Substitutions in a minibinder against a 4-vinyl reductase 4VR domain-containing protein

The target is a 4-vinyl reductase 4VR domain-containing protein from Halobacteria.

Target sequence: MHGIVLNQLKDFVVETYDRETWTTLQQEAGLPGKLYVPVTEYPDEDVLALVETASELTEMPVPDLLEAFGEFLVPPLLETYGVHVDKDWTGLELIANVERYIHIALRAKQVSTYTPPELESGWRDNHTVSVVYRSDRQLCHLARGIITGVGDHFDEPFDIDEPVCMHDGDDHCELVVQHAESA

Starting binder sequence: GNLTVKEKYKRVKELIKILIKIFFKLIKGEEEEKEEERLLNNFSKYLEELRRIIKELEEELKNSEEYIRNMEKFNKEQKIIAPPYLFASI

Structure prediction before any mutation:
């Protein structure tokens, strides 16, 4: 797990609750006082322990926490990188093209000690983007939250179908994304 | 190598600046294939050095208040180059 995930998880907890809640969460998870440096690597178990402990303390299901965390991640990412993506893109176009931008990390880190996810995105038709995700980490709810957060940031609410999911015993997740219809 | 703690912090700051410069060239996508390959190789090399030095600082200083304070100063700049690795971690 890259430290950016755990560093952003700290920011999410601090901004949603407070610093004291983050400190308590770390203590209860068995990770007291640990500093997460964005460019460093940490055990996947750290994020799992923190999220499961947060679920117990808040009585919120892990999938819901991961979706909320995914939504939190989007505004800072787009504020940092928005000038380097095609400015004419809609939120759906951004999702259809996201694989292209993560290739820097995958190509630059060829000797990494962790297994990156298999991630593909593309247009299924003129109105629908398919995102295919496979990882032993099984974080498709986090990916779902990121997609929802993109929709919110662009004022483009999405409907996300999940016809295939690793949590249902499949070997991958497929997220089928399209603009939500007005009620 | 045999850098002091102070020299390690200085090198961390230098490496982050180098990585930011290379990163923005890469995400622009305007370079020829040969130059892009050179930039990716350099990015990987400098990133590995940065991670090594941070690990050495962590081992020498543990979770001391000095280590936490100094590393938190670098976290903002690291968040510029780290987000592609967020998607690679999911």
């Amino acid at each position: 797990m890259h430290g950016i995930v755990l560093n952003q998880l700290k920011d999410f907890v601090v901004e949603t609750y407070d610093r004291e809640t983050w400190t308590t969460l770390q203590q209860e998870a068995g990770l007291p006082g640990k500093l997460y440096v964005p460019v460093t690597e940490y055990p996947d178990e750290d994020v799992l322990a923190l999220v499961e402990t947060a679920s117990e303390l808040t009585e919120m299901p892990v999938p819901d926490l991961l979706e909320a965390f995914g939504e939190f991640l989007v505004p800072p990412l787009l504020e940092t990188y928005g000038v380097h993506v095609d400015k004419d893109w809609t939120g759906l176009e951004l999702i259809a093209n996201v694989e292209r931008y993560i290739h820097i990390a995958l190509r630059a880190k060829q000797v990494s000690t962790y297994t990156p996810p298999e991630l593909e995105s593309g247009w299924r038709d003129n109105h629908t983007v398919s995102v295919v995700y496979r990882s032993d980490r099984q974080l498709c709810h986090l990916a779902r939250g990121i997609i929802t957060g993109v929709g919110d940031h662009f004022d483009e609410p999405f409907d996300i179908d999940e016809p295939v999911c690793m949590h249902d015993g499949d070997d991958h997740c497929e997220l089928v994304v399209q603009h939500a219809e007005s009620a | 190598g045999n850098l002091t703690v102070k020299e390690k912090y200085k090198r961390v700051k230098e490496l982050i600046k180098i990585l930011i410069k290379i990163f923005f060239k890469l995400i622009k996508g305007e370079e020829e294939e040969k130059e892009e390959e050179r930039l990716l190789n350099n990015f990987s090399k400098y990133l590995e050095e940065l991670r090594r030095i941070i690990k050495e600082l962590e081992e020498e200083l543990k979770n001391s208040e000095e280590y936490i304070r100094n590393m938190e100063k670098f976290n903002k700049e690291q968040k510029i180059i780290a987000p592609p690795y967020l998607f690679a971690s999911i």

All structures and binding changes here come from a model's predictions for each variant, not from measurements.

1. Problem: Binder Glu36 forms a salt bridge with target Arg107, and binder Glu48 grazes target Val111. What do Glu36→Asn and Glu48→Gln do? Solution: Affinity is expected to stay about level, so the start remains the working design. Neither amide keeps a steady contact, suggesting that the salt bridge contributes little here.

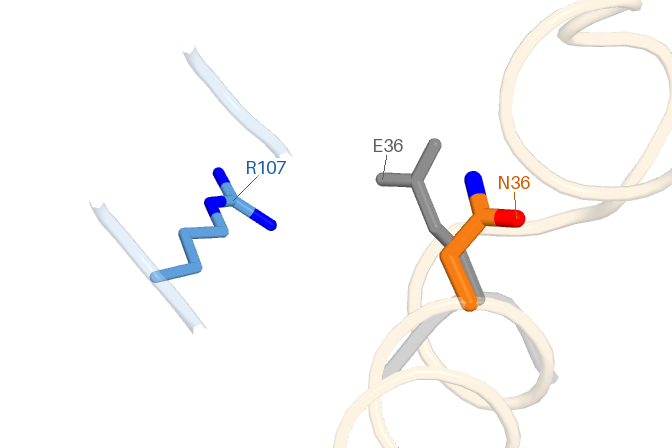
Glu36→Asn beside target Arg107, with the old side chain gray, the new one orange and the target blue. Throughout, dashed lines are the polar contacts of just the one model drawn; some don't hold up in repeat predictions, and the text doesn't count them.

2. Problem: Binder Leu50 rests on target Val39, while binder Glu72 brushes target Leu35. How do Leu50→Phe and Glu72→Asp fare? Solution: Predicted affinity is essentially unchanged, and neither is kept. Phe50 meets the same valine and Asp72 has no lasting partner, so the larger ring seems to add little.

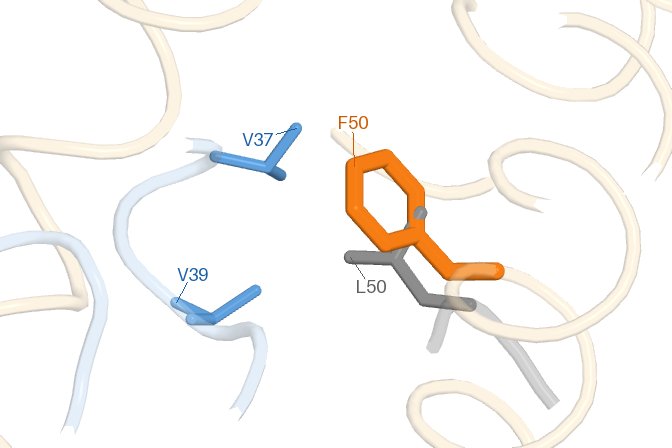
Leu50→Phe with target Val37 and Val39.

3. Problem: Binder Phe23 touches target Tyr81, and binder Ile90 lies against target Tyr133, Leu139 and Leu142, its backbone hydrogen-bonded to Tyr133. What follows from Phe23→Leu and Ile90→Leu? Solution: The pair is expected to enhance affinity and enters the working design. Leu23 adds target Ile104. Leu90 trades target Leu139 for Ile146 and gains backbone hydrogen bonds to Ser135 and Arg137. Either leucine may fit its nonpolar surroundings better.

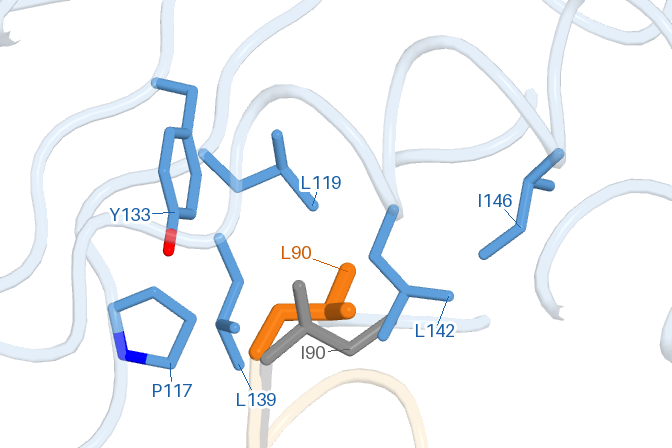
Ile90→Leu among target Tyr133, Leu139, Leu142 and Ile146.

4. Problem: Binder Phe24 contacts target Tyr81 and His84, and binder Leu90 sits as just described. What about Phe24→Tyr with Leu90→Ile? Solution: Little change in affinity is predicted, and the working design stands. Tyr24 keeps His84, while Ile90 holds only target Tyr133 and Leu142. This hints that Leu23 matters more in round 3, although Tyr24 could mask a loss.

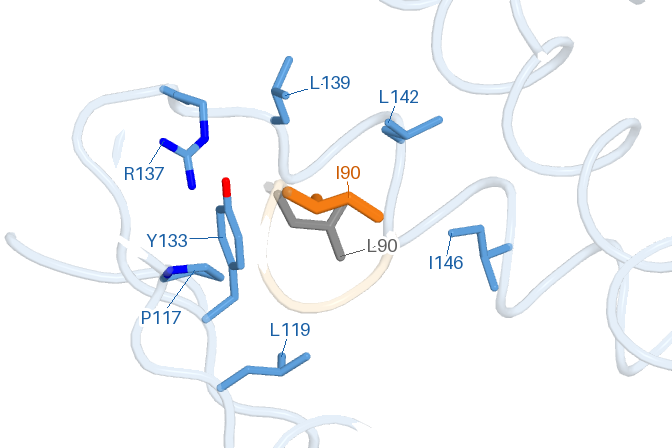
Leu90→Ile among target Tyr133, Arg137, Leu142 and Ile146.

5. Problem: Binder Arg51 leans on target Val39 and hydrogen-bonds to its backbone and to target His2. What does Arg51→Val do? Solution: It is expected to enhance affinity and is carried forward. Val51 nestles against target Val39 and Thr40, and binder Leu47 also settles on Val39. A compact nonpolar group probably suits this patch better than a long charged one, despite the lost hydrogen bonds.

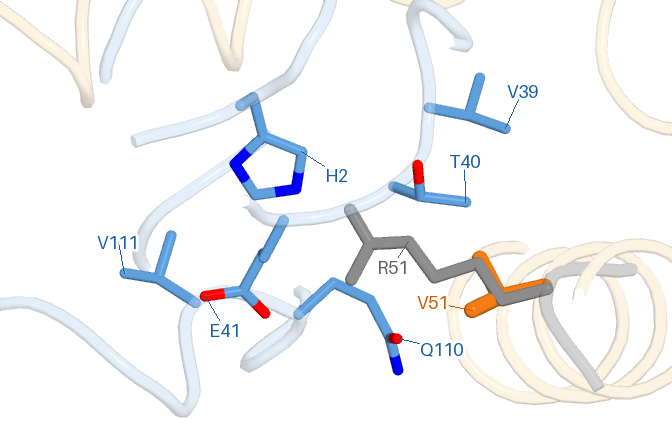
Arg51→Val near target His2, Val39, Thr40 and Glu41.

6. Problem: Binder Ala88 lightly touches target residues including Ile102, Ala105, Val111 and Tyr114. Does Ala88→Gly matter? Solution: This substitution is expected to reduce affinity, so alanine stays. Gly88 no longer reaches Ile102, Ala105 or Val111. The methyl group may fill a small space, and alanine also supports a helix better than glycine.

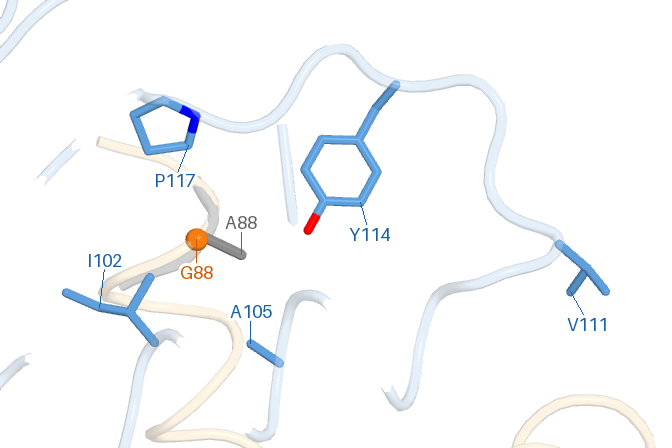
Ala88→Gly with target Ile102, Ala105, Val111 and Tyr114.

7. Problem: Binder Ile68 skims target Leu35, and binder Tyr85 lies against target His2, Ala105, Gln110 and Val111. How do Ile68→Trp and Tyr85→Arg compare? Solution: They are expected to reduce affinity sharply and are dropped. Trp68 covers target Gly33 and Leu35. Arg85 hydrogen-bonds to His2 and forms a salt bridge with target Glu41, but leaves tyrosine's other partners. Lost aromatic packing is a plausible cause, though tryptophan may contribute.

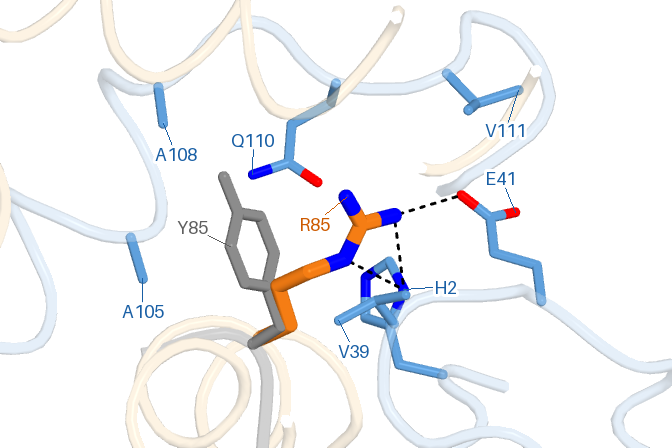
Tyr85→Arg near target His2, Glu41, Ala105, Gln110 and Val111.

8. Problem: Binder Phe24 rests on target His84, and binder Ser44 hydrogen-bonds to target Gln110 and the backbone of Ala108. What results from Phe24→Glu and Ser44→Gln? Solution: Together they are expected to reduce affinity, and neither is adopted. Glu24 scarcely reaches His84, while Gln44 touches Ala108 without serine's hydrogen bonds. Either loss could be responsible.

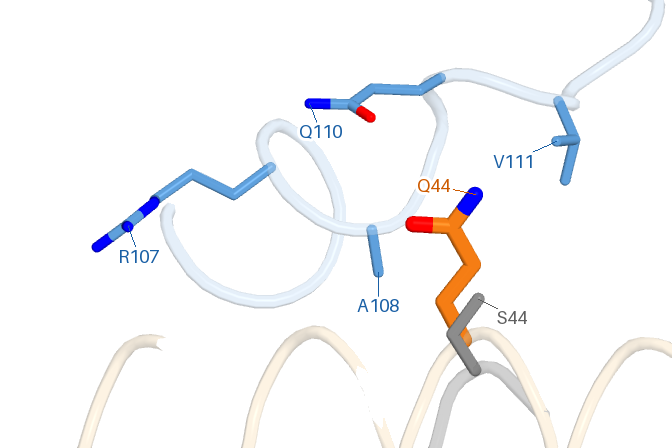
Ser44→Gln beside target Arg107, Ala108, Gln110 and Val111.

9. Problem: Binder Pro84 meets target Ile104 and Ala105, while binder Ala88 makes only glancing contacts. What do Pro84→Tyr and Ala88→Trp bring? Solution: The pair is expected to reduce affinity greatly and is discarded. Tyr84 contacts target Tyr81, Ile102 and Ala105, and Trp88 engages target Ala105, Gln110, Pro116 and Arg137. However, binder Ile27 and Lys28 lose their backbone bonds to target Arg100, so the added bulk may displace the first helix.

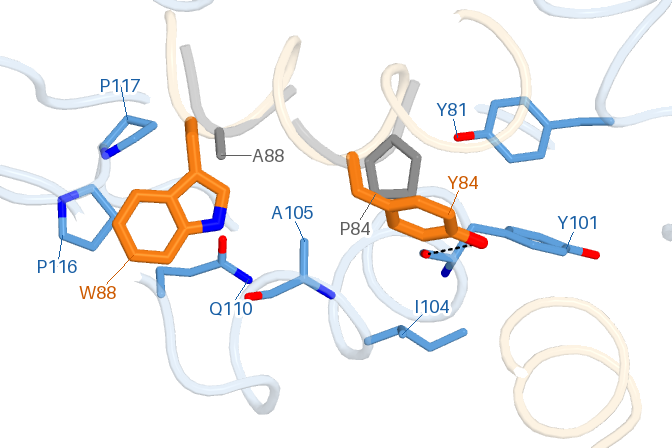
Pro84→Tyr and Ala88→Trp among target Tyr81, Ile104, Ala105, Gln110 and Pro116.

10. Problem: Binder Ile54 touches target Val37, and binder Leu90 lies on target Leu142 and Ile146, with backbone bonds to Tyr133, Ser135 and Arg137. What happens with Ile54→Gln and Leu90→Asp? Solution: A large reduction in affinity is expected, so the working design holds. Gln54 only brushes target Val37 and Val39. Asp90 leaves the pocket, its backbone bonding to target His2 and Lys109 instead. Burying a charge there is probably costly, though weaker packing at 54 may also count.

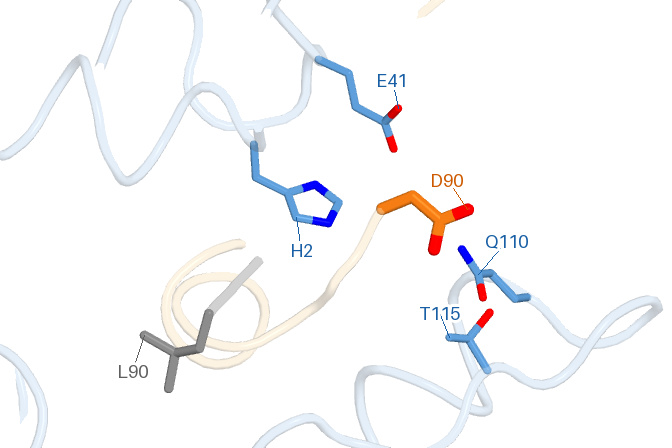
Leu90→Asp near target His2, Glu41, Gln110 and Thr115, with the old binder overlaid on the new pose.

11. Problem: Binder Ser44 hydrogen-bonds to target Ala108 and Gln110, and binder Glu48 just reaches Gln110. How do Ser44→Ile and Glu48→Leu fare? Solution: These are expected to reduce affinity and are set aside. Both contact target Val111, and Ile44 also meets target Arg107 and Ala108. As in round 8, serine's hydrogen bonds disappear, and nonpolar contact apparently fails to compensate, although Leu48 may carry its own cost.

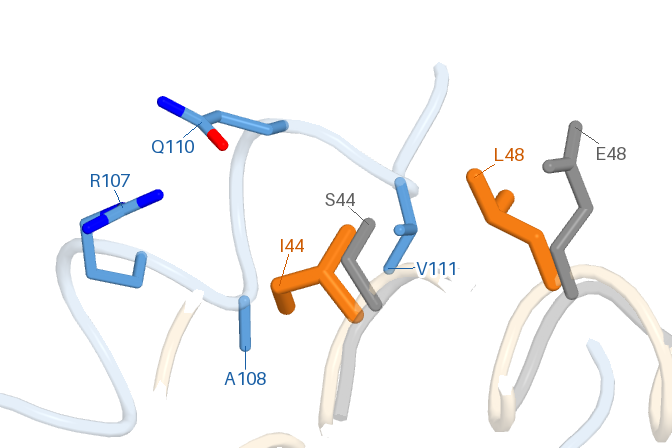
Ser44→Ile and Glu48→Leu with target Arg107, Ala108, Gln110 and Val111.

12. Problem: Binder Phe24 and Tyr67 lie against target His84 and Leu35, respectively. What is the effect of Phe24→Ile and Tyr67→Val? Solution: Replacing both rings is expected to reduce affinity, so both stay. Ile24 still touches His84, but Val67 has no stable contact. Valine may be too short to reach Leu35, though its effect is not isolated.

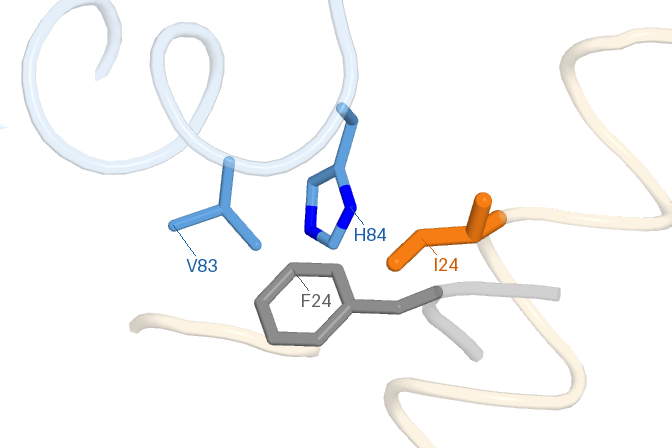
Phe24→Ile beside target Val83 and His84.

13. Problem: Binder Phe24 contacts target His84, and binder Leu90 occupies the pocket at target Leu142 and Ile146. What about Phe24→Lys with Leu90→Ile? Solution: The combination is expected to reduce affinity and is not retained. Lys24 keeps His84, while Ile90 loses target Ser135, Arg137 and Ile146. Because Ile90 is tolerated alongside Tyr24 in round 4, losing the ring at 24 is the likelier cause, though the working design has since changed.

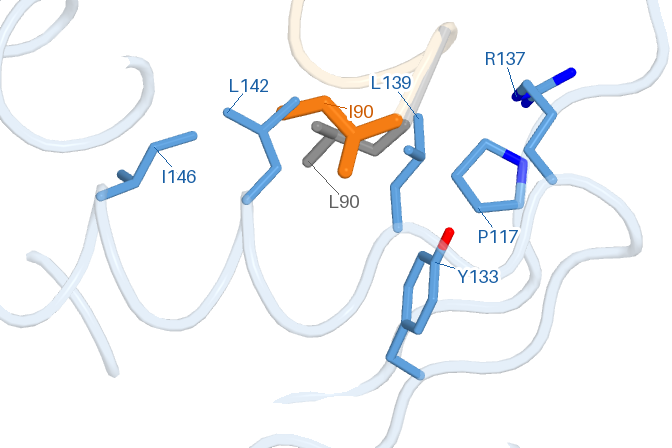
Leu90→Ile with target Tyr133, Arg137, Leu142 and Ile146.

14. Problem: Binder Ile80 presses on target Thr80, and its backbone hydrogen-bonds to target Tyr81. What does Ile80→Asn do? Solution: Asparagine is expected to reduce affinity, so isoleucine remains. Asn80 touches and hydrogen-bonds to Thr80, but the bond to Tyr81 is gone. The new polar contact may not repay the cost of stripping water from the amide.

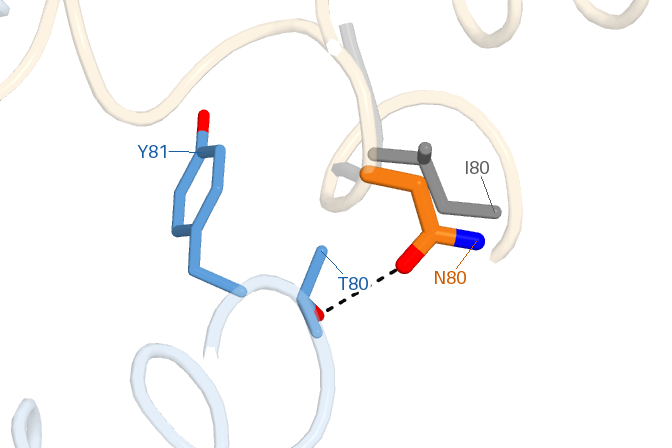
Ile80→Asn beside target Thr80 and Tyr81.

15. Problem: Binder Leu40 touches target Arg107, while binder Asn70 has no consistent target partner. What follows from Leu40→Tyr and Asn70→Met? Solution: They are expected to enhance affinity, and both join the working design. Tyr40 spreads across target Ile104, Arg107 and Ala108, and binder Phe43 now meets Ala108. Met70 makes no steady contact, so broader coverage by tyrosine is a plausible explanation, but neither substitution is tested alone.

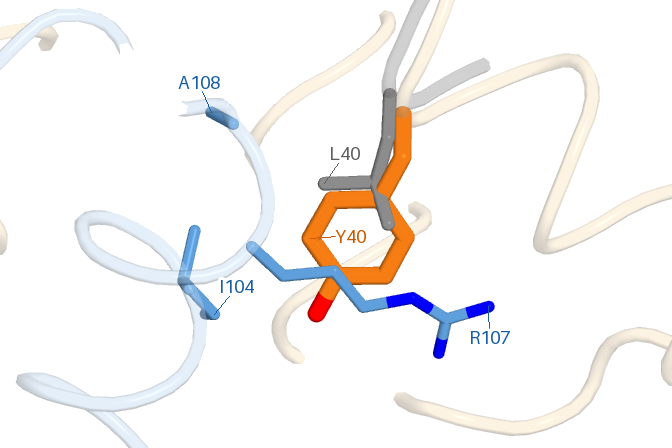
Leu40→Tyr with target Ile104, Arg107 and Ala108.

16. Problem: Binder Phe24 now contacts target Tyr81 and His84, and binder Leu50 grazes target Val39. How do Phe24→Arg and Leu50→Phe compare? Solution: Reduced affinity is expected, and neither is kept. Phe50 rests on Val39, while Arg24 retains only His84 and binder Leu23 also loses Tyr81. Since Phe50 is tolerated in round 2, the missing ring at 24 is again the suspect.

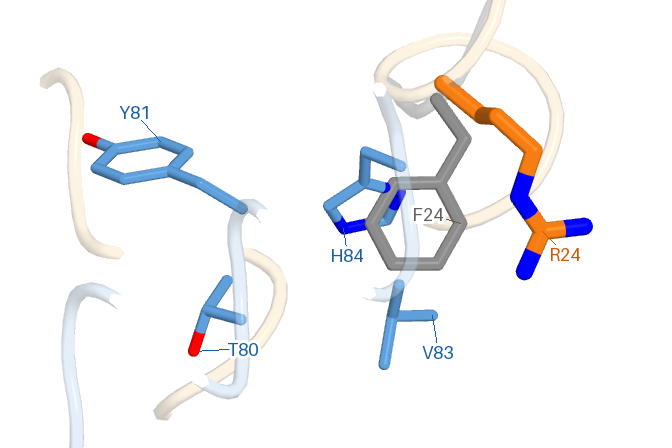
Phe24→Arg near target Thr80, Tyr81, Val83 and His84.

17. Problem: Binder Glu48 makes only faint contact with target Gln110. Does Glu48→Tyr matter? Solution: It is expected to reduce affinity, so glutamate stays. Tyr48 finds no steady partner, and its own contacts do not explain the result. The effect may be indirect, since binder Ser44 loses a hydrogen bond to Gln110 and binder Tyr85 loses contact with it.

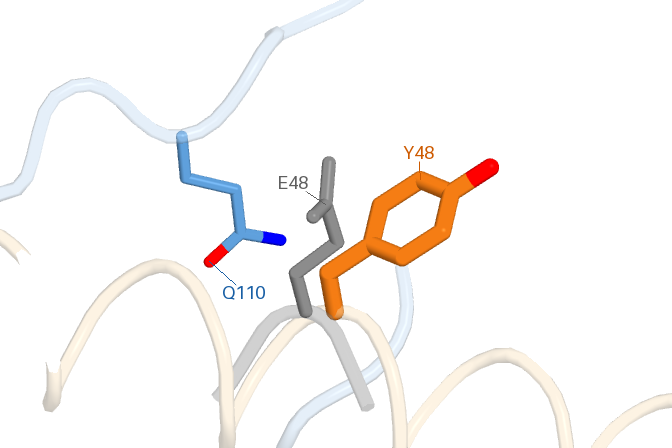
Glu48→Tyr beside target Gln110.

The best design overall comes from round 15 and carries Phe23→Leu, Leu40→Tyr, Arg51→Val, Asn70→Met and Ile90→Leu. Together these are expected to enhance affinity greatly over the start.

Final binder sequence: GNLTVKEKYKRVKELIKILIKILFKLIKGEEEEKEEERLYNNFSKYLEELVRIIKELEEELKNSEEYIRMMEKFNKEQKIIAPPYLFASL

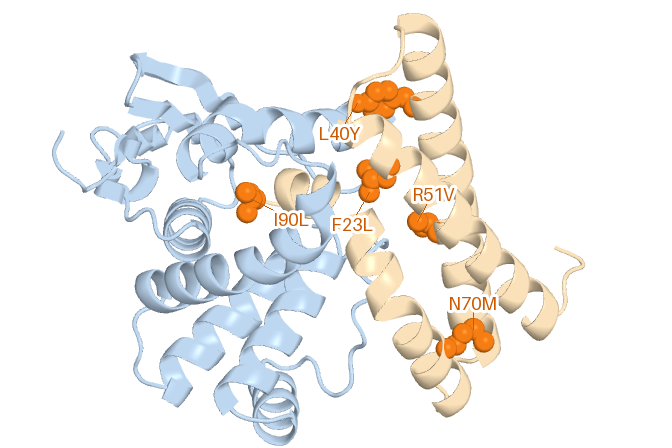
The final complex, with the target pale blue, the binder pale orange and side chains that differ from the start as orange spheres.

The predictions favor a binder whose C-terminal stretch supplies closely fitted nonpolar groups: Ile80 on target Thr80, Pro84 and aromatic Tyr85 around target Ala105, small Ala88, and an aliphatic residue at 90 by target Leu142. In the middle helix they favor compact Val51 on target Val39. Paired substitutions more tentatively support a broad ring at binder position 40, hydrogen-bonding Ser44, nonpolar Ile54, Leu23, Tyr67, and an aromatic residue at 24 against target His84. They disfavor glycine at 88, asparagine at 80 and tyrosine at 48 and, with less certainty about individual causes, charge at 24, 85 or 90 and extra bulk at 44, 84 or 88.